Designing a minibinder against a thioredoxin family protein

The site on this thioredoxin family protein from Actinomycetota poses a mixed chemical problem. An exposed strand offers backbone hydrogen bonds, while the helix beside it intersperses greasy side chains with charged ones. A binder has to cover the nonpolar surface without stranding the polar groups.

Target sequence: MRIDLLHVADCPNLVVSRDRVVMALGRAGAAATVHEREVTTPEEAERSGMSGSPTILIDGLDPFRGAGPSLTCRLYRSGDTVEGAPPLDALIEAFTR

Starting binder: GKARKEANKILSKAFNEMFKLAGSKAKVVFVYVDPSKEKLLKIAKRLLKPLYSEDSEDFKSLPEEKKKKIKEVKKKALKEIKEVLSQ

Here is the predicted structure of the unmutated complex.
């Protein structure tokens, strides 16, 4: 499968998101190419499918169903908590399917 | 460039060796869209630390032989990437 990790310049959640992608691949036992790309304009967000930074796409599809193209910070829900990076357990589930 | 492509190959190989040692069927190929040599080295240094680290439950449960081999894979990969990117 193809994984795209889309982010804005100096995204504070890029490092943890990158870590979680590889940890989730290991836990899911999945095979993937990982493409990391910086998105800088609203037009690039529209074309790429970045719905806030960071966005994860699996074969071009957003498993977390973003709210539409955006250069803003993205929030991810994990139970009663909200954070700026996709939760590890949710990534494992997404990569297992 | 040729050096950056080789560094991505070394990084991917290191993760695939670690996955195998940890009993995972995972396979990864890294493709970085904007890889200055400096940026790629920073990514590699950071990315090799947390997977199967001392704090990881997936690492703690491994036999000591596998733990030792994973640490060696990380060290060797970082050394090779530094050498390739300094050329």
């Amino acid at each position: 499968m193809r994984i795209d990790l889309l982010h804005v310049a100096d995204c504070p959640n890029l490092v943890v998101s990158r870590d979680r992608v590889v940890m989730a691949l290991g836990r899911a036992g999945a095979a993937a190419t990982v493409h990391e790309r910086e998105v800088t304009t609203p037009e690039e967000a529209e074309r790429s499918g970045m719905s806030g930074s960071p966005t994860i796409l699996i074969d071009g599809l957003d498993p977390f169903r973003g709210a539409g193209p955006s250069l803003t910070c993205r929030l991810y829900r994990s139970g009663d908590t909200v954070e700026g990076a996709p939760p590890l357990d949710a990534l494992i589930e997404a990569f297992t399917r | 460039g040729k050096a950056r492509k080789e560094a991505n190959k070394i990084l991917s190989k290191a993760f695939n060796e670690m996955f195998k040692l940890a009993g995972s069927k995972a396979k990864v190929v890294f493709v970085y869209v904007d890889p200055s040599k400096e940026k790629l080295l920073k990514i590699a240094k950071r990315l090799l630390k947390p997977l199967y680290s001392e704090d990881s439950e997936d690492f703690k449960s491994l036999p000591e032989e596998k733990k030792k081999k994973i640490k060696e894979v990380k060290k060797k990969a970082l050394k090779e990437i530094k050498e390739v990117l300094s050329q």

Every structure and outcome here comes from computation, and none from a binding measurement. The starting binder lays its strand along the target's strand and sets its first two helices against the target's helix. Each mutant is compared with the parent sequence, meaning the best binder so far.

1. What does F15M do in the binder's first helix? It is predicted to be very harmful. Phe15 rests against the target's Val22, whereas methionine reaches Arg18 instead, and the binder's Val29 also loses touch with the target's Thr33. A flexible chain probably covers this nonpolar spot less well than a broad, rigid ring.

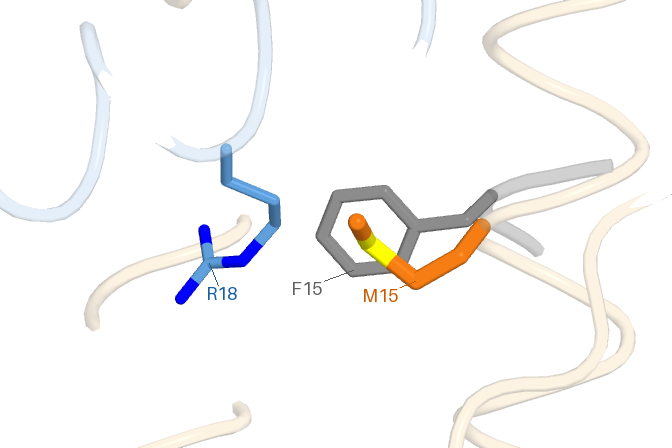
F15M near the target's Arg18, with the old binder laid onto the new pose, the old side chain gray, the new one orange and the target blue. Dashes in these pictures mark polar contacts in a single prediction; only those that persist from model to model count as bonds in the text.

2. How does Y32E fare in the loop after the binder's strand? The change is computed to be unfavorable. Tyr32 lies against the target's Glu36, and its replacement puts a negative charge beside that acid. Repulsion and the loss of the ring's surface are both plausible causes.

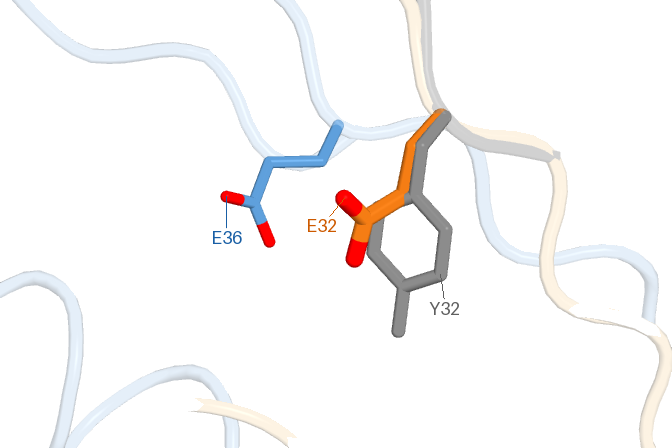
Y32E beside the target's Glu36.

3. What happens with V29K, within the binder's strand? This is predicted to be helpful, and the mutant becomes the parent sequence. Like valine, lysine hydrogen-bonds through its backbone to the target's Ala32 and Val34 and leans on Thr33. The unchanged contacts do not explain the gain, though a long chain with a polar tip may suit a partly exposed position.

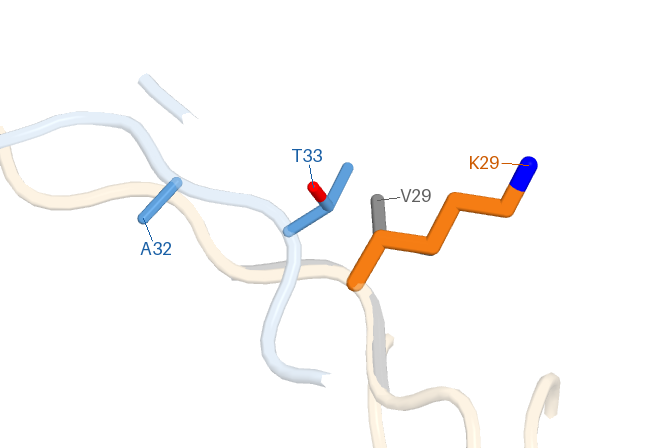
V29K with the target's Ala32 and Thr33.

4. Does E65D, in the binder's fourth helix, matter? It is predicted to be harmful. Neither residue keeps any lasting contact with the target, so the interface offers no explanation. Aspartate generally suits helices less well than glutamate, which may affect the binder's own fold.

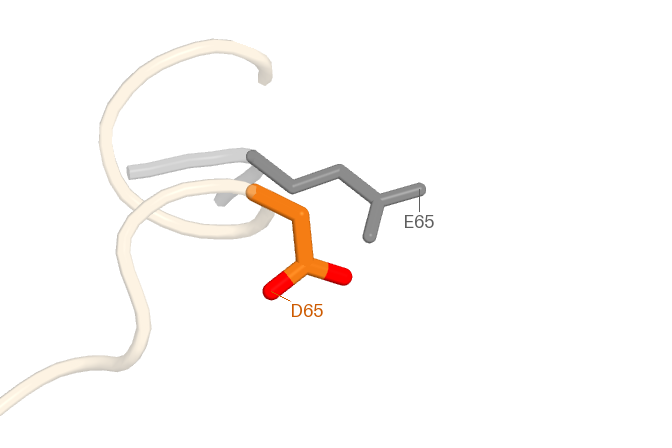
E65D, with no target residue near enough to draw.

5. What comes of pairing K27Y with K29V in the strand? The pair is computed to be unfavorable. Tyr27 preserves lysine's backbone bonds to the target's Ala30 and Ala32 and its contact with Ala31. Val29 keeps its backbone bonds but leaves the target's Thr33. Undoing V29K could account for the setback, so tyrosine's own effect is unknown.

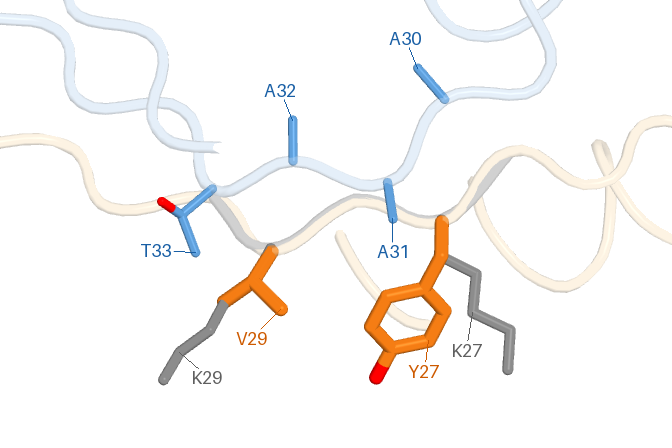
K27Y and K29V along the target's Ala30, Ala31, Ala32 and Thr33.

6. How does L51I do, just past the binder's second helix? The prediction is that it is harmful. Leu51 touches the target's Met23, and isoleucine touches both Met23 and Val22. The added contact does not explain the result, and shows that touching more of the target need not improve a design.

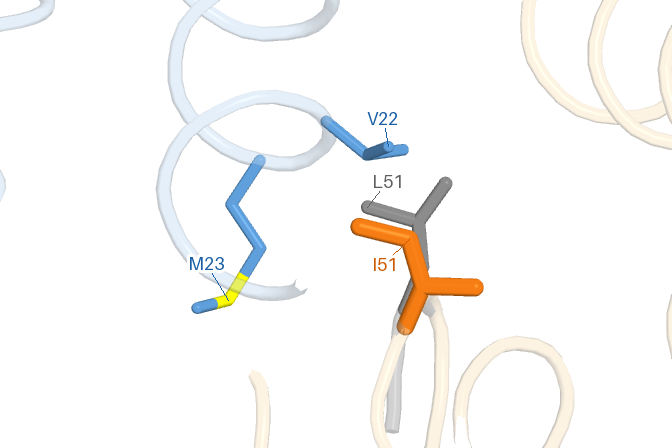
L51I next to the target's Val22 and Met23.

7. What follows from I43Y and L47M together in the second helix? The combination is computed to be unfavorable. Tyr43 retains isoleucine's contact with the target's Arg18 and adds a hydrogen bond to Glu36. Met47 stays on Arg18 but gives up leucine's contact with the target's Val22, and the binder's Arg46 loses its salt bridge to the target's Asp19. These losses may outweigh the new bond, although neither change can be blamed individually.

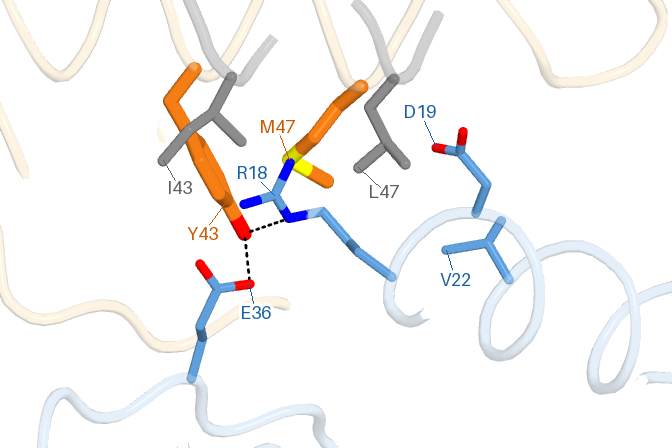
I43Y and L47M among the target's Arg18, Asp19, Val22 and Glu36.

8. What is the effect of R46M, in the same helix? It is predicted to be harmful. Methionine still meets the target's Val15, as arginine does, but cannot form the salt bridge to Asp19. A nonpolar tip seems a poor match for this charged part of the target's helix.

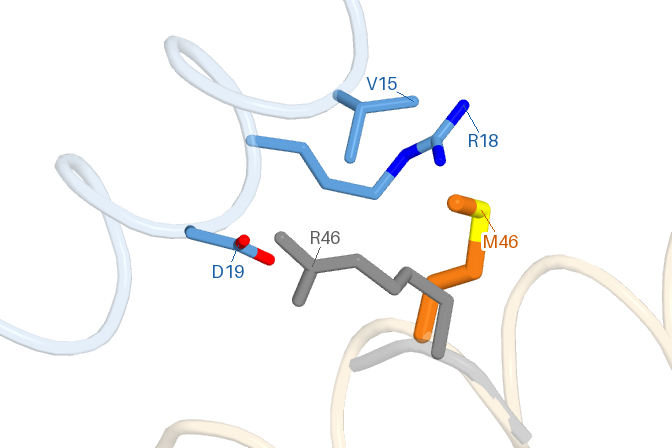
R46M with the target's Val15, Arg18 and Asp19.

9. And K25I, in the loop leading into the binder's strand? This change is computed to be strongly unfavorable. Lys25 only grazes the target's Gly29, while isoleucine settles against it and the binder shifts. The binder's Ser24, Ala26 and Lys27 lose side-on contacts with the target's Gly26, Gly29 and Ala31, respectively. Despite new contacts elsewhere, the branched side chain appears to unseat the loop.

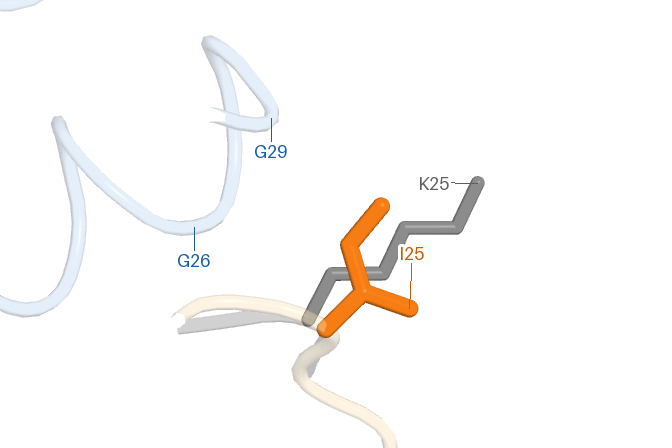
K25I near the target's Gly26 and Gly29, with the old binder laid onto the new pose.

10. What do F19N and K29Y do together? They are predicted to be very harmful. In the parent sequence, Phe19 of the first helix covers the target's Gly26, and Lys29 pairs with the target's strand. The mutant cannot be placed reliably on the target, so its contacts are unknown. Glycine leaves room for a ring that asparagine may fail to fill, but Tyr29 could also be responsible.

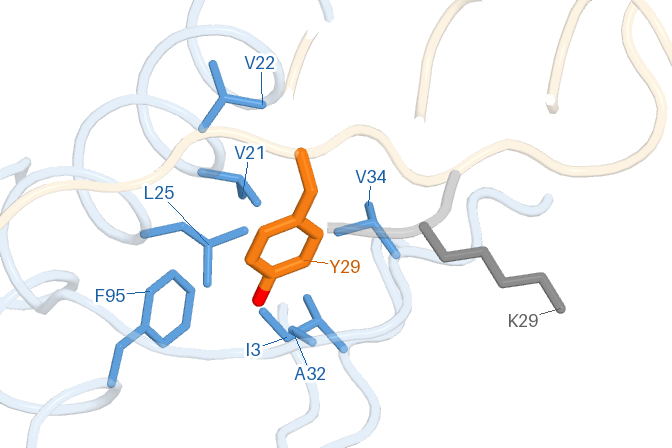
K29Y, with the mutant laid onto the earlier design's pose and the target's Ile3, Val21, Val22, Leu25, Ala32, Val34 and Phe95 drawn.

11. How does P50N turn out at the end of the second helix? The change is computed to be favorable and is carried forward. Pro50 sits against the target's Asp19 and Met23. Asparagine lets go of Met23 but stays on Asp19 and hydrogen-bonds to it. Giving that acid a donor, which proline lacks, probably explains the gain.

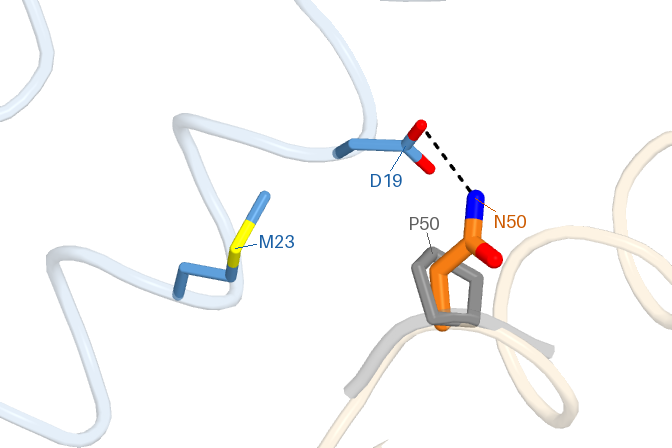
P50N beside the target's Asp19 and Met23.

12. What does V31T do just beyond the binder's strand? It is predicted to be harmless but no real gain, so valine stays. Threonine keeps the backbone pairing with the target's Val34 and the contact with His35, and adds hydrogen bonds to both. Meanwhile the binder's Val28 and Phe30 slip off the target's Val34, which may offset those bonds.

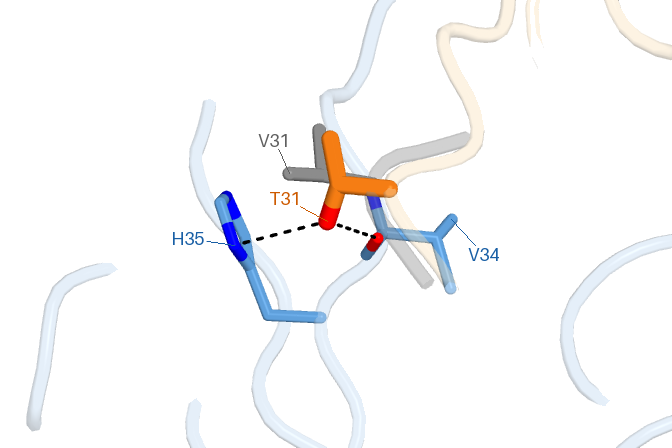
V31T with the target's Val34 and His35.

13. What about K29E in the strand with V73I in the fourth helix? Together they are predicted to be harmless, and the parent sequence stands. Glu29 holds lysine's contacts with the target's Ala32, Thr33 and Val34, while the binder's residue 73 has no persistent target contact in either form. Unless the two effects cancel, position 29 does not require a positive charge.

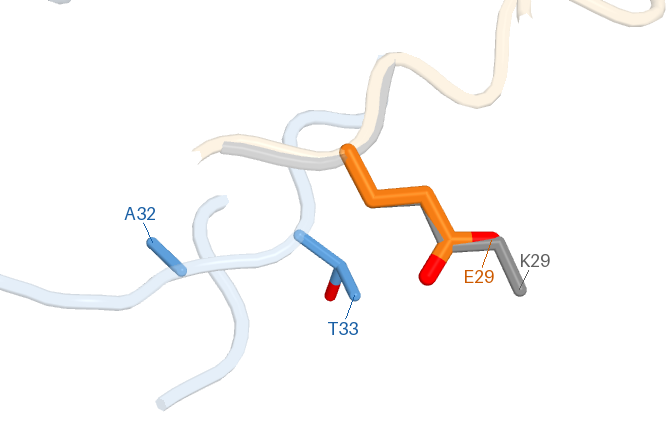
K29E with the target's Ala32 and Thr33.

14. How do R46Q and L51I fare as a pair? They are predicted to be helpful, and both enter the parent sequence. Gln46 stays on the target's Val15 and trades the salt bridge with Asp19 for a hydrogen bond to Arg18. Unlike methionine, it keeps a polar partner. Ile51 again adds the target's Val22 to Met23. L51I alone is unfavorable in mutant 6, which hints that glutamine drives the gain, but Asn50 is now next door and R46Q is never tested alone.

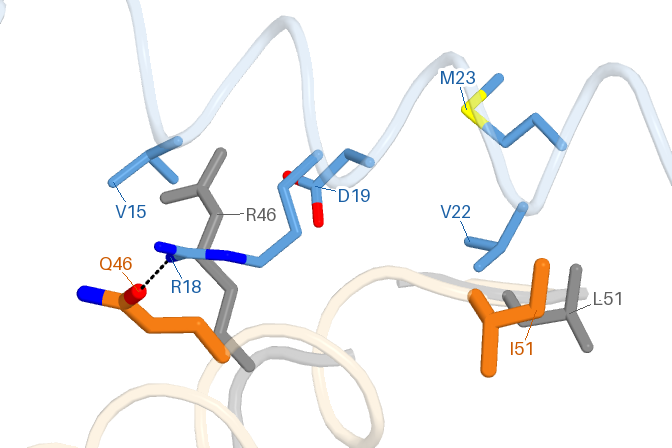
R46Q and L51I against the target's Val15, Arg18, Asp19, Val22 and Met23.

15. What does K27I do at the start of the binder's strand? The change is computed to be neutral and is not kept. Isoleucine reproduces lysine's backbone bonds to the target's Ala30 and Ala32 and its contact with Ala31. This position seems to contribute mainly through its backbone.

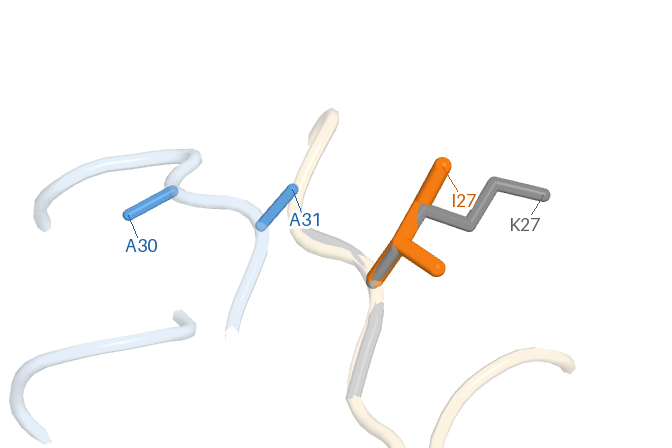
K27I beside the target's Ala30 and Ala31.

16. What results from S24G, in the loop after the first helix? It is predicted to be harmless, with no advantage over serine, which remains. Ser24 touches the target's Gly26 and hydrogen-bonds to its backbone, whereas glycine makes no lasting contact. The binder's Ala26 moves onto the target's Gly26, perhaps compensating.

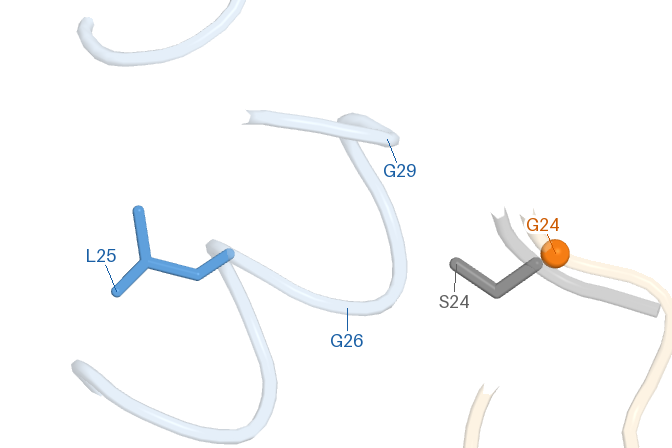
S24G near the target's Leu25, Gly26 and Gly29.

The best design overall is mutant 14, carrying V29K, R46Q, P50N and L51I. It is predicted to be far better than the starting binder, and its interface is modelled with confidence.

Final binder: GKARKEANKILSKAFNEMFKLAGSKAKVKFVYVDPSKEKLLKIAKQLLKNIYSEDSEDFKSLPEEKKKKIKEVKKKALKEIKEVLSQ

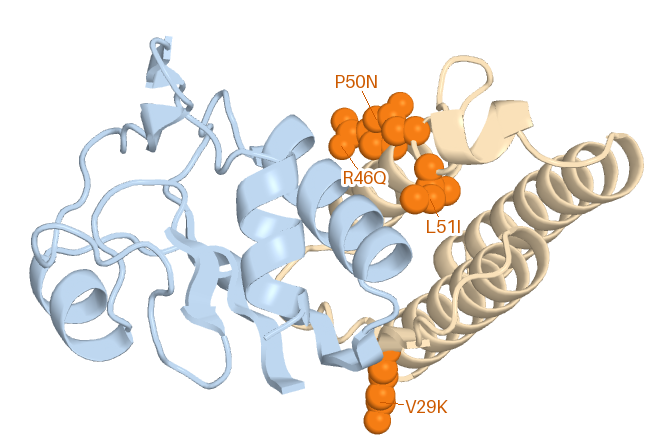
The final complex, with the target pale blue, the binder pale orange and the side chains that differ from the start as orange spheres.

The predictions favor a binder whose positions 27, 29 and 31 pair through their backbones with the target's Ala30, Ala32 and Val34. Position 27 accepts lysine or isoleucine, and 31 accepts valine or threonine. Position 29 does better with lysine than valine, and glutamate appears acceptable too.

Over the target's helix, the favored binder keeps a nonpolar core: Phe15, Phe30 and Leu47 on the target's Val22, Phe19 on Gly26, and an aliphatic residue at 51 on Met23. Of the rings in this core, Phe15 has the most direct support. The charged rim appears to want polar partners, with the binder's Asn50 bonding to the target's Asp19 and Gln46 to Arg18, while the binder's Asp58 keeps its salt bridge to the target's Arg27.

In the binder, the predictions argue against methionine at 15 or 46, an acid at 32 beside the target's Glu36, isoleucine in the loop at 25, and aspartate at 65. They also caution against adding a contact or hydrogen bond at the expense of the packing around it.